Client: The target is hemerythrin from Massilia: MQSLTADEAAHALGTALRHTHTQLCRQIDALAAQPEASFAAGWTDLVAGTETAFRDEERVMEEVRYAGLAEHRAENACILSALHHVSPRVDDGDHGIGREVLSALAAIISSHRCGVRIRPLAAVQLRGYQPPLCG

The starting nanobody is: QVQLVETGGGLVQPGGSLRLSCTASGFTEGSAIFTWYRQAPGKQRELVAVIFTLIDFSNYTDSVRGRFTISRDNTKNMVYLQMNSLKPEDTAVYYCNVIGSESWGQGTQVTVSS

Predicted starting complex, target first:
Amino acid sequence: MQSLTADEAAHALGTALRHTHTQLCRQIDALAAQPEASFAAGWTDLVAGTETAFRDEERVMEEVRYAGLAEHRAENACILSALHHVSPRVDDGDHGIGREVLSALAAIISSHRCGVRIRPLAAVQLRGYQPPLCG
Amino acid sequence: QVQLVETGGGLVQPGGSLRLSCTASGFTEGSAIFTWYRQAPGKQRELVAVIFTLIDFSNYTDSVRGRFTISRDNTKNMVYLQMNSLKPEDTAVYYCNVIGSESWGQGTQVTVSS
Repeated sequence: MQSLTADEAAHALGTALRHTHTQLCRQIDALAAQPEASFAAGWTDLVAGTETAFRDEERVMEEVRYAGLAEHRAENACILSALHHVSPRVDDGDHGIGREVLSALAAIISSHRCGVRIRPLAAVQLRGYQPPLCG
Repeated sequence: QVQLVETGGGLVQPGGSLRLSCTASGFTEGSAIFTWYRQAPGKQRELVAVIFTLIDFSNYTDSVRGRFTISRDNTKNMVYLQMNSLKPEDTAVYYCNVIGSESWGQGTQVTVSS
């Protein structure tokens, strides 16, 4: 297992957060543009894409031992649980509630400035490692 | 900027009840996902409950399921946590928040002891 410098950890995390934000915004826009006939299939794609994006983001957070990982995982799980809770209603044709939830997801994504979450990376700590004395 | 104020904490005996209140401001109503967290001394802050009123969804961590109830007053920016059958292991500072917010309130202390 290789140690990361604080700068390398900050860069990796910032890249992952920006990637997640960009990917989710793109998927949200694509689903919002779907006609009624294809909305349910697009919803399924959105939920799967969100799960993948969150998993990739969390993997980077785990690799850099980001101190806020546990809270971030909990928030992501809440979002996914809400999407899964709505999925049967969308499958049954309630595309209106699906579009309202999509707007709520968009609001959550846009309410975060991507840079704010990466600024505390000076608090990133590599657990279980005791560095040698360097000076 | 989101602002959160938690109230309703106190000292209570095991088996007792408390109702926590959260006043939230600085965000758009209707679509917010509200949470309650708690932090016991020496432990990481943990999620306790979540509510998303738009879709009639609420959920709980296993250790409080059946004992705690999260609710929201749709006409106000008020969120509640009804805590029944309290146990000493529920002792913690309780915080409410909104998914996506980096802001935290001061929290409210809940102490369950005989």

Consultant: Every structure and outcome discussed here is a computed prediction, plausible but unconfirmed by measurement.

Client: Numbering each chain sequentially, the binder's Phe57, in CDR2, rests against target Ser81, Ala82 and His85. Following F57L, how does binding compare with the starting design, our reference?

Consultant: It is predicted to be far worse. The variant has no reliable placement on the target, perhaps because leucine cannot cover this stretch of helix as the broad ring does.

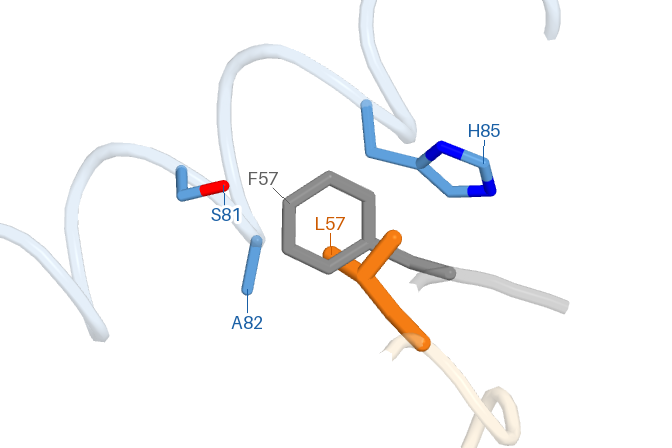
F57L beside target Ser81, Ala82 and His85, with the old side chain gray, the new one orange and target residues blue. Here and below, any dashes link polar atoms that lie close in one sampled model; the text goes by what most predictions agree on, which may be fewer bonds.

Client: Our Leu54, also in CDR2, meets target Ile97 and Glu100. Does L54W strengthen, weaken or preserve binding?

Consultant: Weakens it greatly, by this estimate. No convincing complex emerges, and tryptophan may simply be too bulky here.

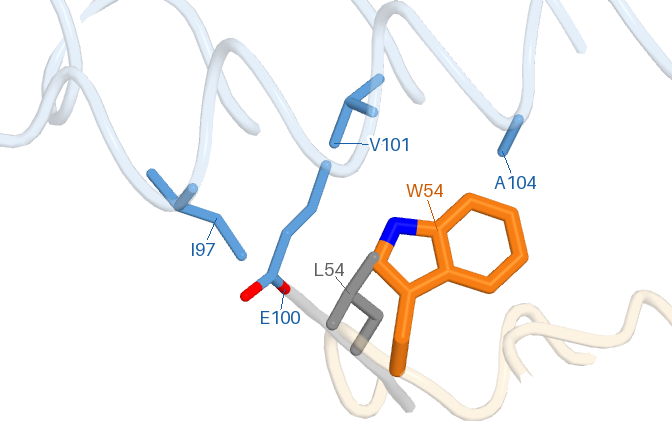
L54W with target Ile97, Glu100, Val101 and Ala104.

Client: In the same loop, Phe52 lies against target Ala82 and Val101. Does F52D push affinity up or down?

Consultant: Sharply down, in the prediction, and the binding mode becomes uncertain. Aspartate probably pays heavily for bringing a charge into a nonpolar patch.

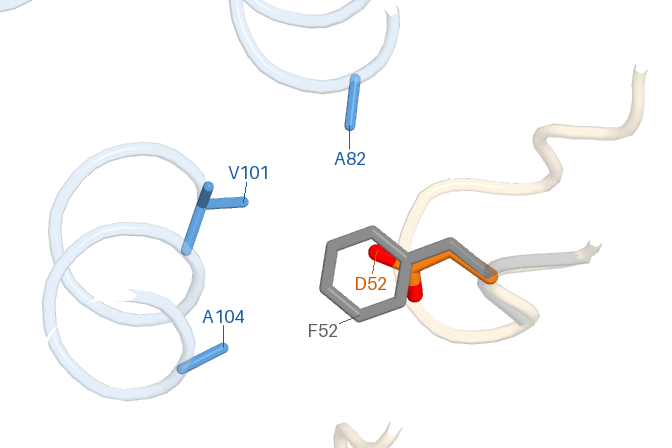
F52D laid onto the earlier design's pose, with target Ala82, Val101 and Ala104.

Client: Our CDR2 Asp56 only grazes target His85. Would swapping the reference for the D56Y variant improve our hit?

Consultant: No, a predicted setback. Tyrosine also just grazes His85, so the contacts don't explain the loss.

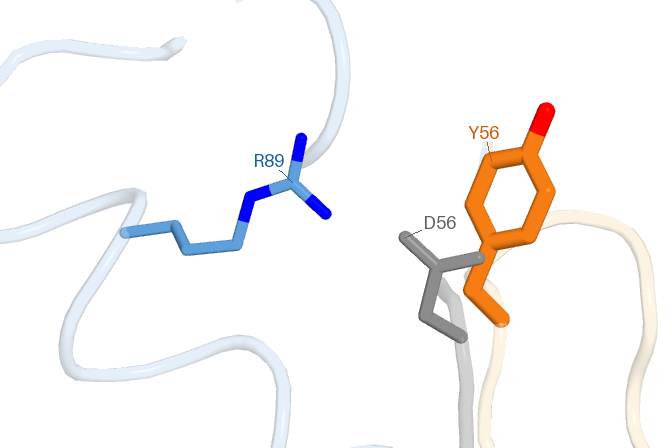
D56Y near target Arg89.

Client: Our Val50, in CDR2, touches target Cys78. Is the V50L variant worth pursuing?

Consultant: Not for binding, which is predicted to be about unchanged. Leucine makes the same nonpolar contact, and the starting design remains the reference.

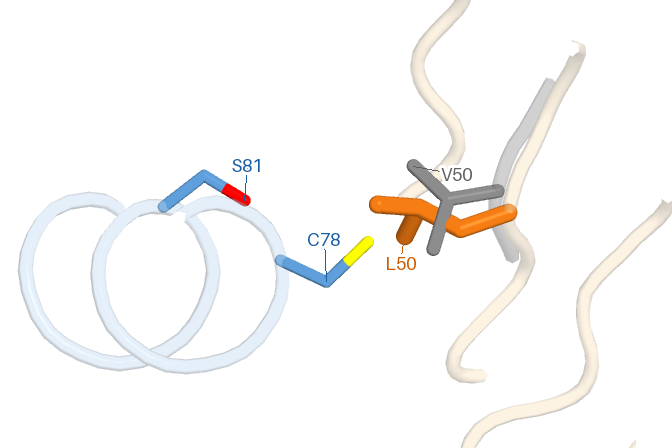
V50L with target Cys78 and Ser81.

Client: In CDR1, Ser31 brushes target Ala104. How does the binder compare after S31H?

Consultant: It is predicted to bind better and becomes the reference. Histidine reaches target Glu100 as well as Ala104. A polar ring might suit that acidic neighbor, but both contacts are too faint to explain the gain firmly.

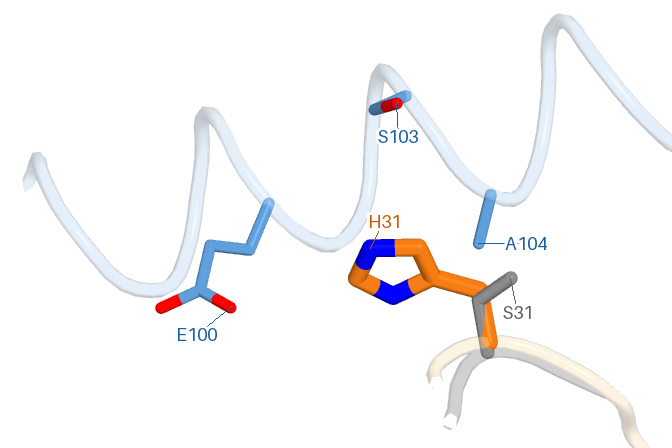
S31H with target Glu100, Ser103 and Ala104.

Client: Ile99, in CDR3, nestles among target Glu75, Cys78, Ile79 and Ile108. What is your estimate for I99H?

Consultant: Much weaker binding, as modelled. The binder shifts, placing His99 against target Ala104 and Ala107. Its framework loses both the Arg45 salt bridge to target Glu71 and the Leu47 contact with target Ala74. A polar ring probably fits poorly into isoleucine's largely hydrophobic site.

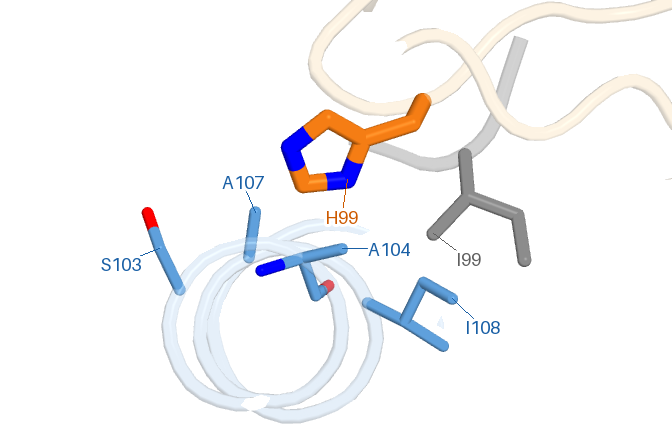
I99H with the old binder laid onto the new pose, beside target Ser103, Ala104, Ala107 and Ile108.

Client: Our CDR1 Ile33 leans on target Ile108. Which way does I33S move affinity?

Consultant: Far down, by prediction. Serine makes no consistent contact, and the binder repositions. Despite some new contacts, its Ile55 loses a backbone hydrogen bond to target His85, and its Ile99 leaves target Cys78 and Ile79. Ile33 may therefore brace the wider interface.

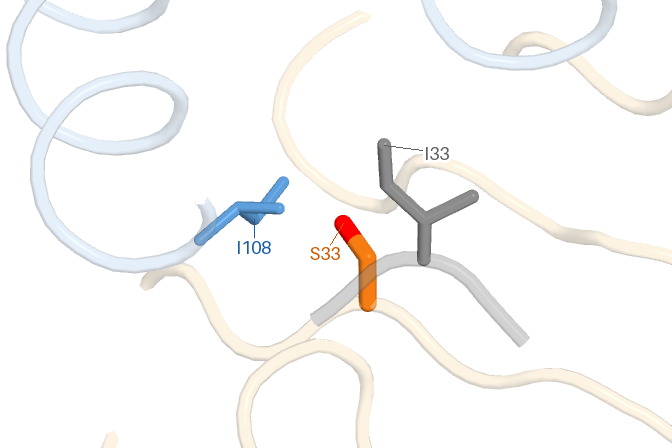
I33S beside target Ile108.

Client: In the reference, Leu54 contacts target Ile97, Glu100 and Val101. Would switching to L54K be an improvement?

Consultant: No, it is expected to bind worse. Lysine forms a salt bridge with Glu100 but gives up Ile97 and Val101. Our Ile55 picks up Val101, while our Ile33 loses target Ile108. The charge pair apparently cannot repay the lost hydrophobic packing.

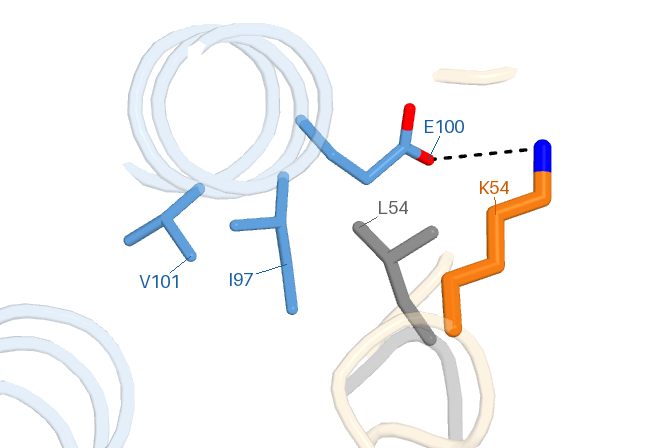
L54K with target Ile97, Glu100 and Val101.

Client: Our CDR2 Ile55 touches target Ala82, His85, Val86 and Ile97, besides making that backbone hydrogen bond. Is I55Q worth pursuing?

Consultant: No, predicted binding is far worse, with no dependable docking arrangement. Glutamine's amide is probably too polar for this mostly hydrophobic site.

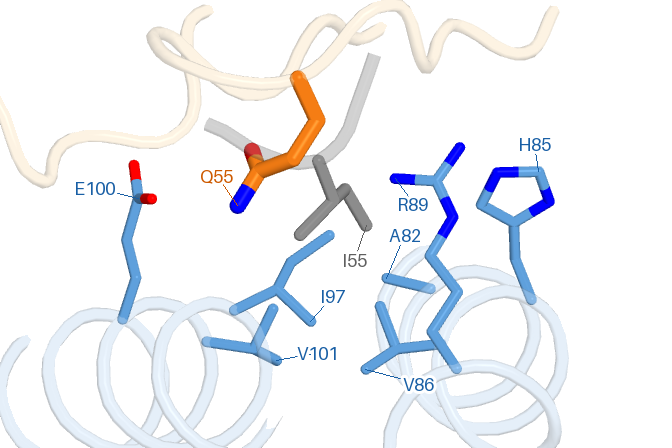
I55Q among target Ala82, His85, Val86, Ile97 and their neighbors.

Client: How does L54F compare with the reference, where leucine sits against target Ile97, Glu100 and Val101?

Consultant: It binds worse, as computed. The ring trades Ile97 for target Ala104, and the binder moves. Our His31 and Phe52 gain packing, but our Arg45 salt bridge and Ile55 backbone hydrogen bond disappear. Shape seems to matter here alongside hydrophobicity.

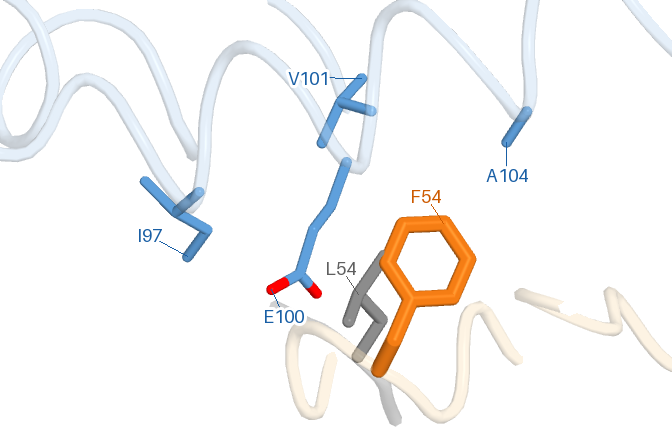
L54F with target Ile97, Glu100, Val101 and Ala104.

Client: Gly100, in CDR3, skims target Glu75, Ser111 and His112. Does G100R strengthen, weaken or preserve binding?

Consultant: Strengthens, by this estimate, so S31H+G100R becomes the reference. Arginine forms a salt bridge with target Glu75, hydrogen-bonds to Asn76 and lies against Ile108. Our Tyr37 also engages target Glu71 and Glu75, though our Ile99 loses target Cys78. The long, positive side chain probably exploits an acidic spot that glycine leaves unused.

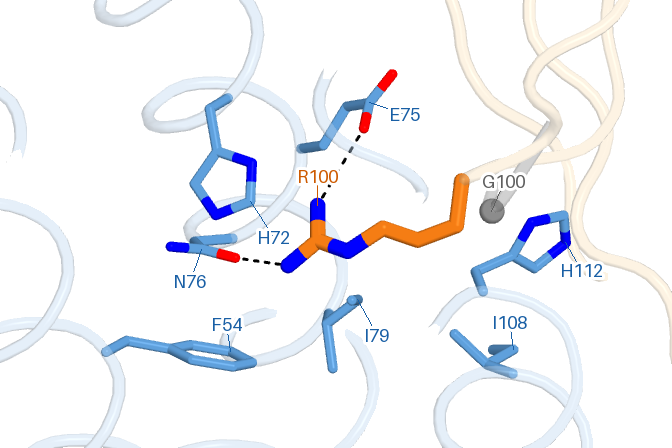
G100R among target Glu75, Asn76, Ile108, His112 and their neighbors.

Client: Our Phe57 still covers target Ser81, Ala82 and His85. Does F57I push affinity up or down?

Consultant: Down a long way, in the prediction. Isoleucine retains only His85, and the binder slides, separating its Ile55 from target His85 and its Leu54 from target Ile97. Together with F57L, this suggests that the flat aromatic ring matters.

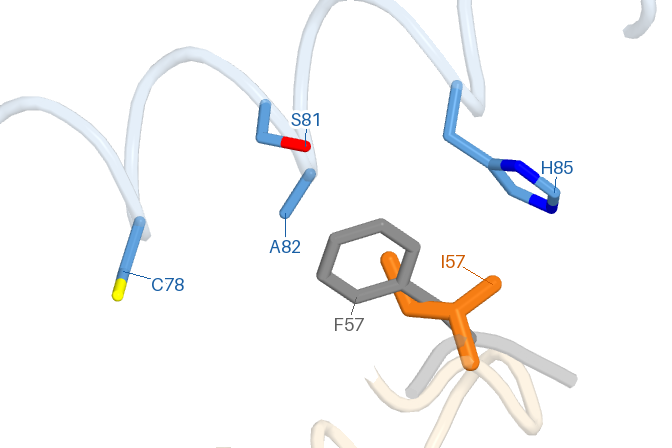
F57I with target Cys78, Ser81, Ala82 and His85.

Client: Would L54P, replacing our leucine against target Ile97, Glu100 and Val101, improve the hit?

Consultant: No, a large predicted setback. Proline keeps only Glu100, and the binder settles differently, with its Ile55 reaching Val101. Proline likely lacks the reach of leucine and may distort the loop.

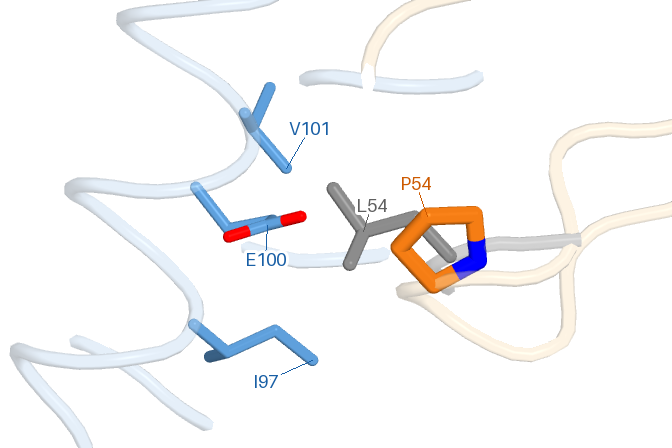
L54P with target Ile97, Glu100 and Val101.

Client: Our Val50 still touches target Cys78. Is the V50M variant worth pursuing?

Consultant: Yes, it is predicted to bind better and becomes the reference. Methionine keeps the Cys78 contact, our Ile99 regains it, and our Phe52 meets target Ala82, although our Tyr37 loses target Glu71 and Glu75. Since leucine makes little difference here, methionine's longer, flexible chain may help its neighbors settle.

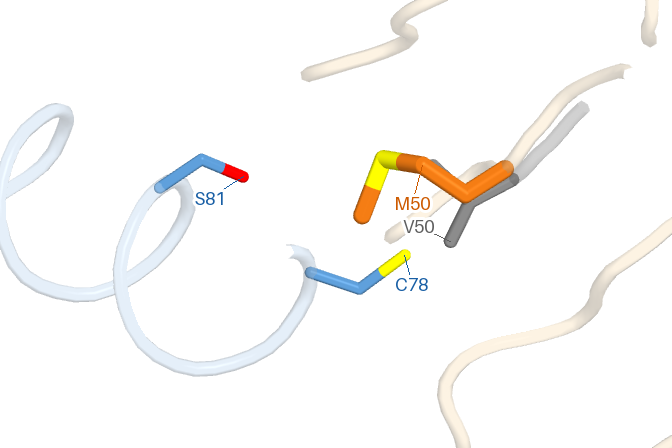
V50M with target Cys78 and Ser81.

Client: Which design is best overall?

Consultant: The one with the substitutions S31H+V50M+G100R, predicted to bind far better than the start through a confidently modelled interface: QVQLVETGGGLVQPGGSLRLSCTASGFTEGHAIFTWYRQAPGKQRELVAMIFTLIDFSNYTDSVRGRFTISRDNTKNMVYLQMNSLKPEDTAVYYCNVIRSESWGQGTQVTVSS

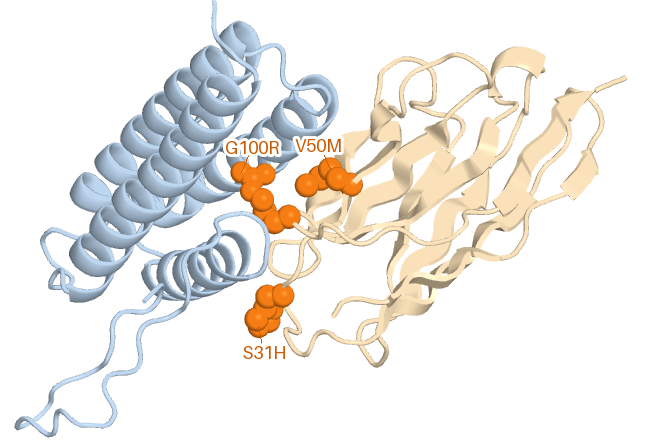
The whole final complex, with the target pale blue, the binder pale orange and side chains that differ from the start as orange spheres.

Client: What does this target want from a binder?

Consultant: The predictions favor closely fitted hydrophobic side chains against its helices. CDR2 supplies aromatic Phe52 and Phe57 around target Ala82, aliphatic Leu54 and Ile55 around target Ile97, and flexible Met50 on target Cys78. The binder's Ile33 and Ile99 extend that surface to target Ile108 and Ile79, respectively.

They also favor positive charge at the acidic end of the site, with binder Arg45 facing target Glu71 and binder Arg100 facing target Glu75, and they prefer histidine to serine at binder position 31. They argue against polar or charged replacements for the hydrophobic anchors, even when a salt bridge results, against branched aliphatic residues at binder position 57, and against aromatic rings or proline at binder position 54.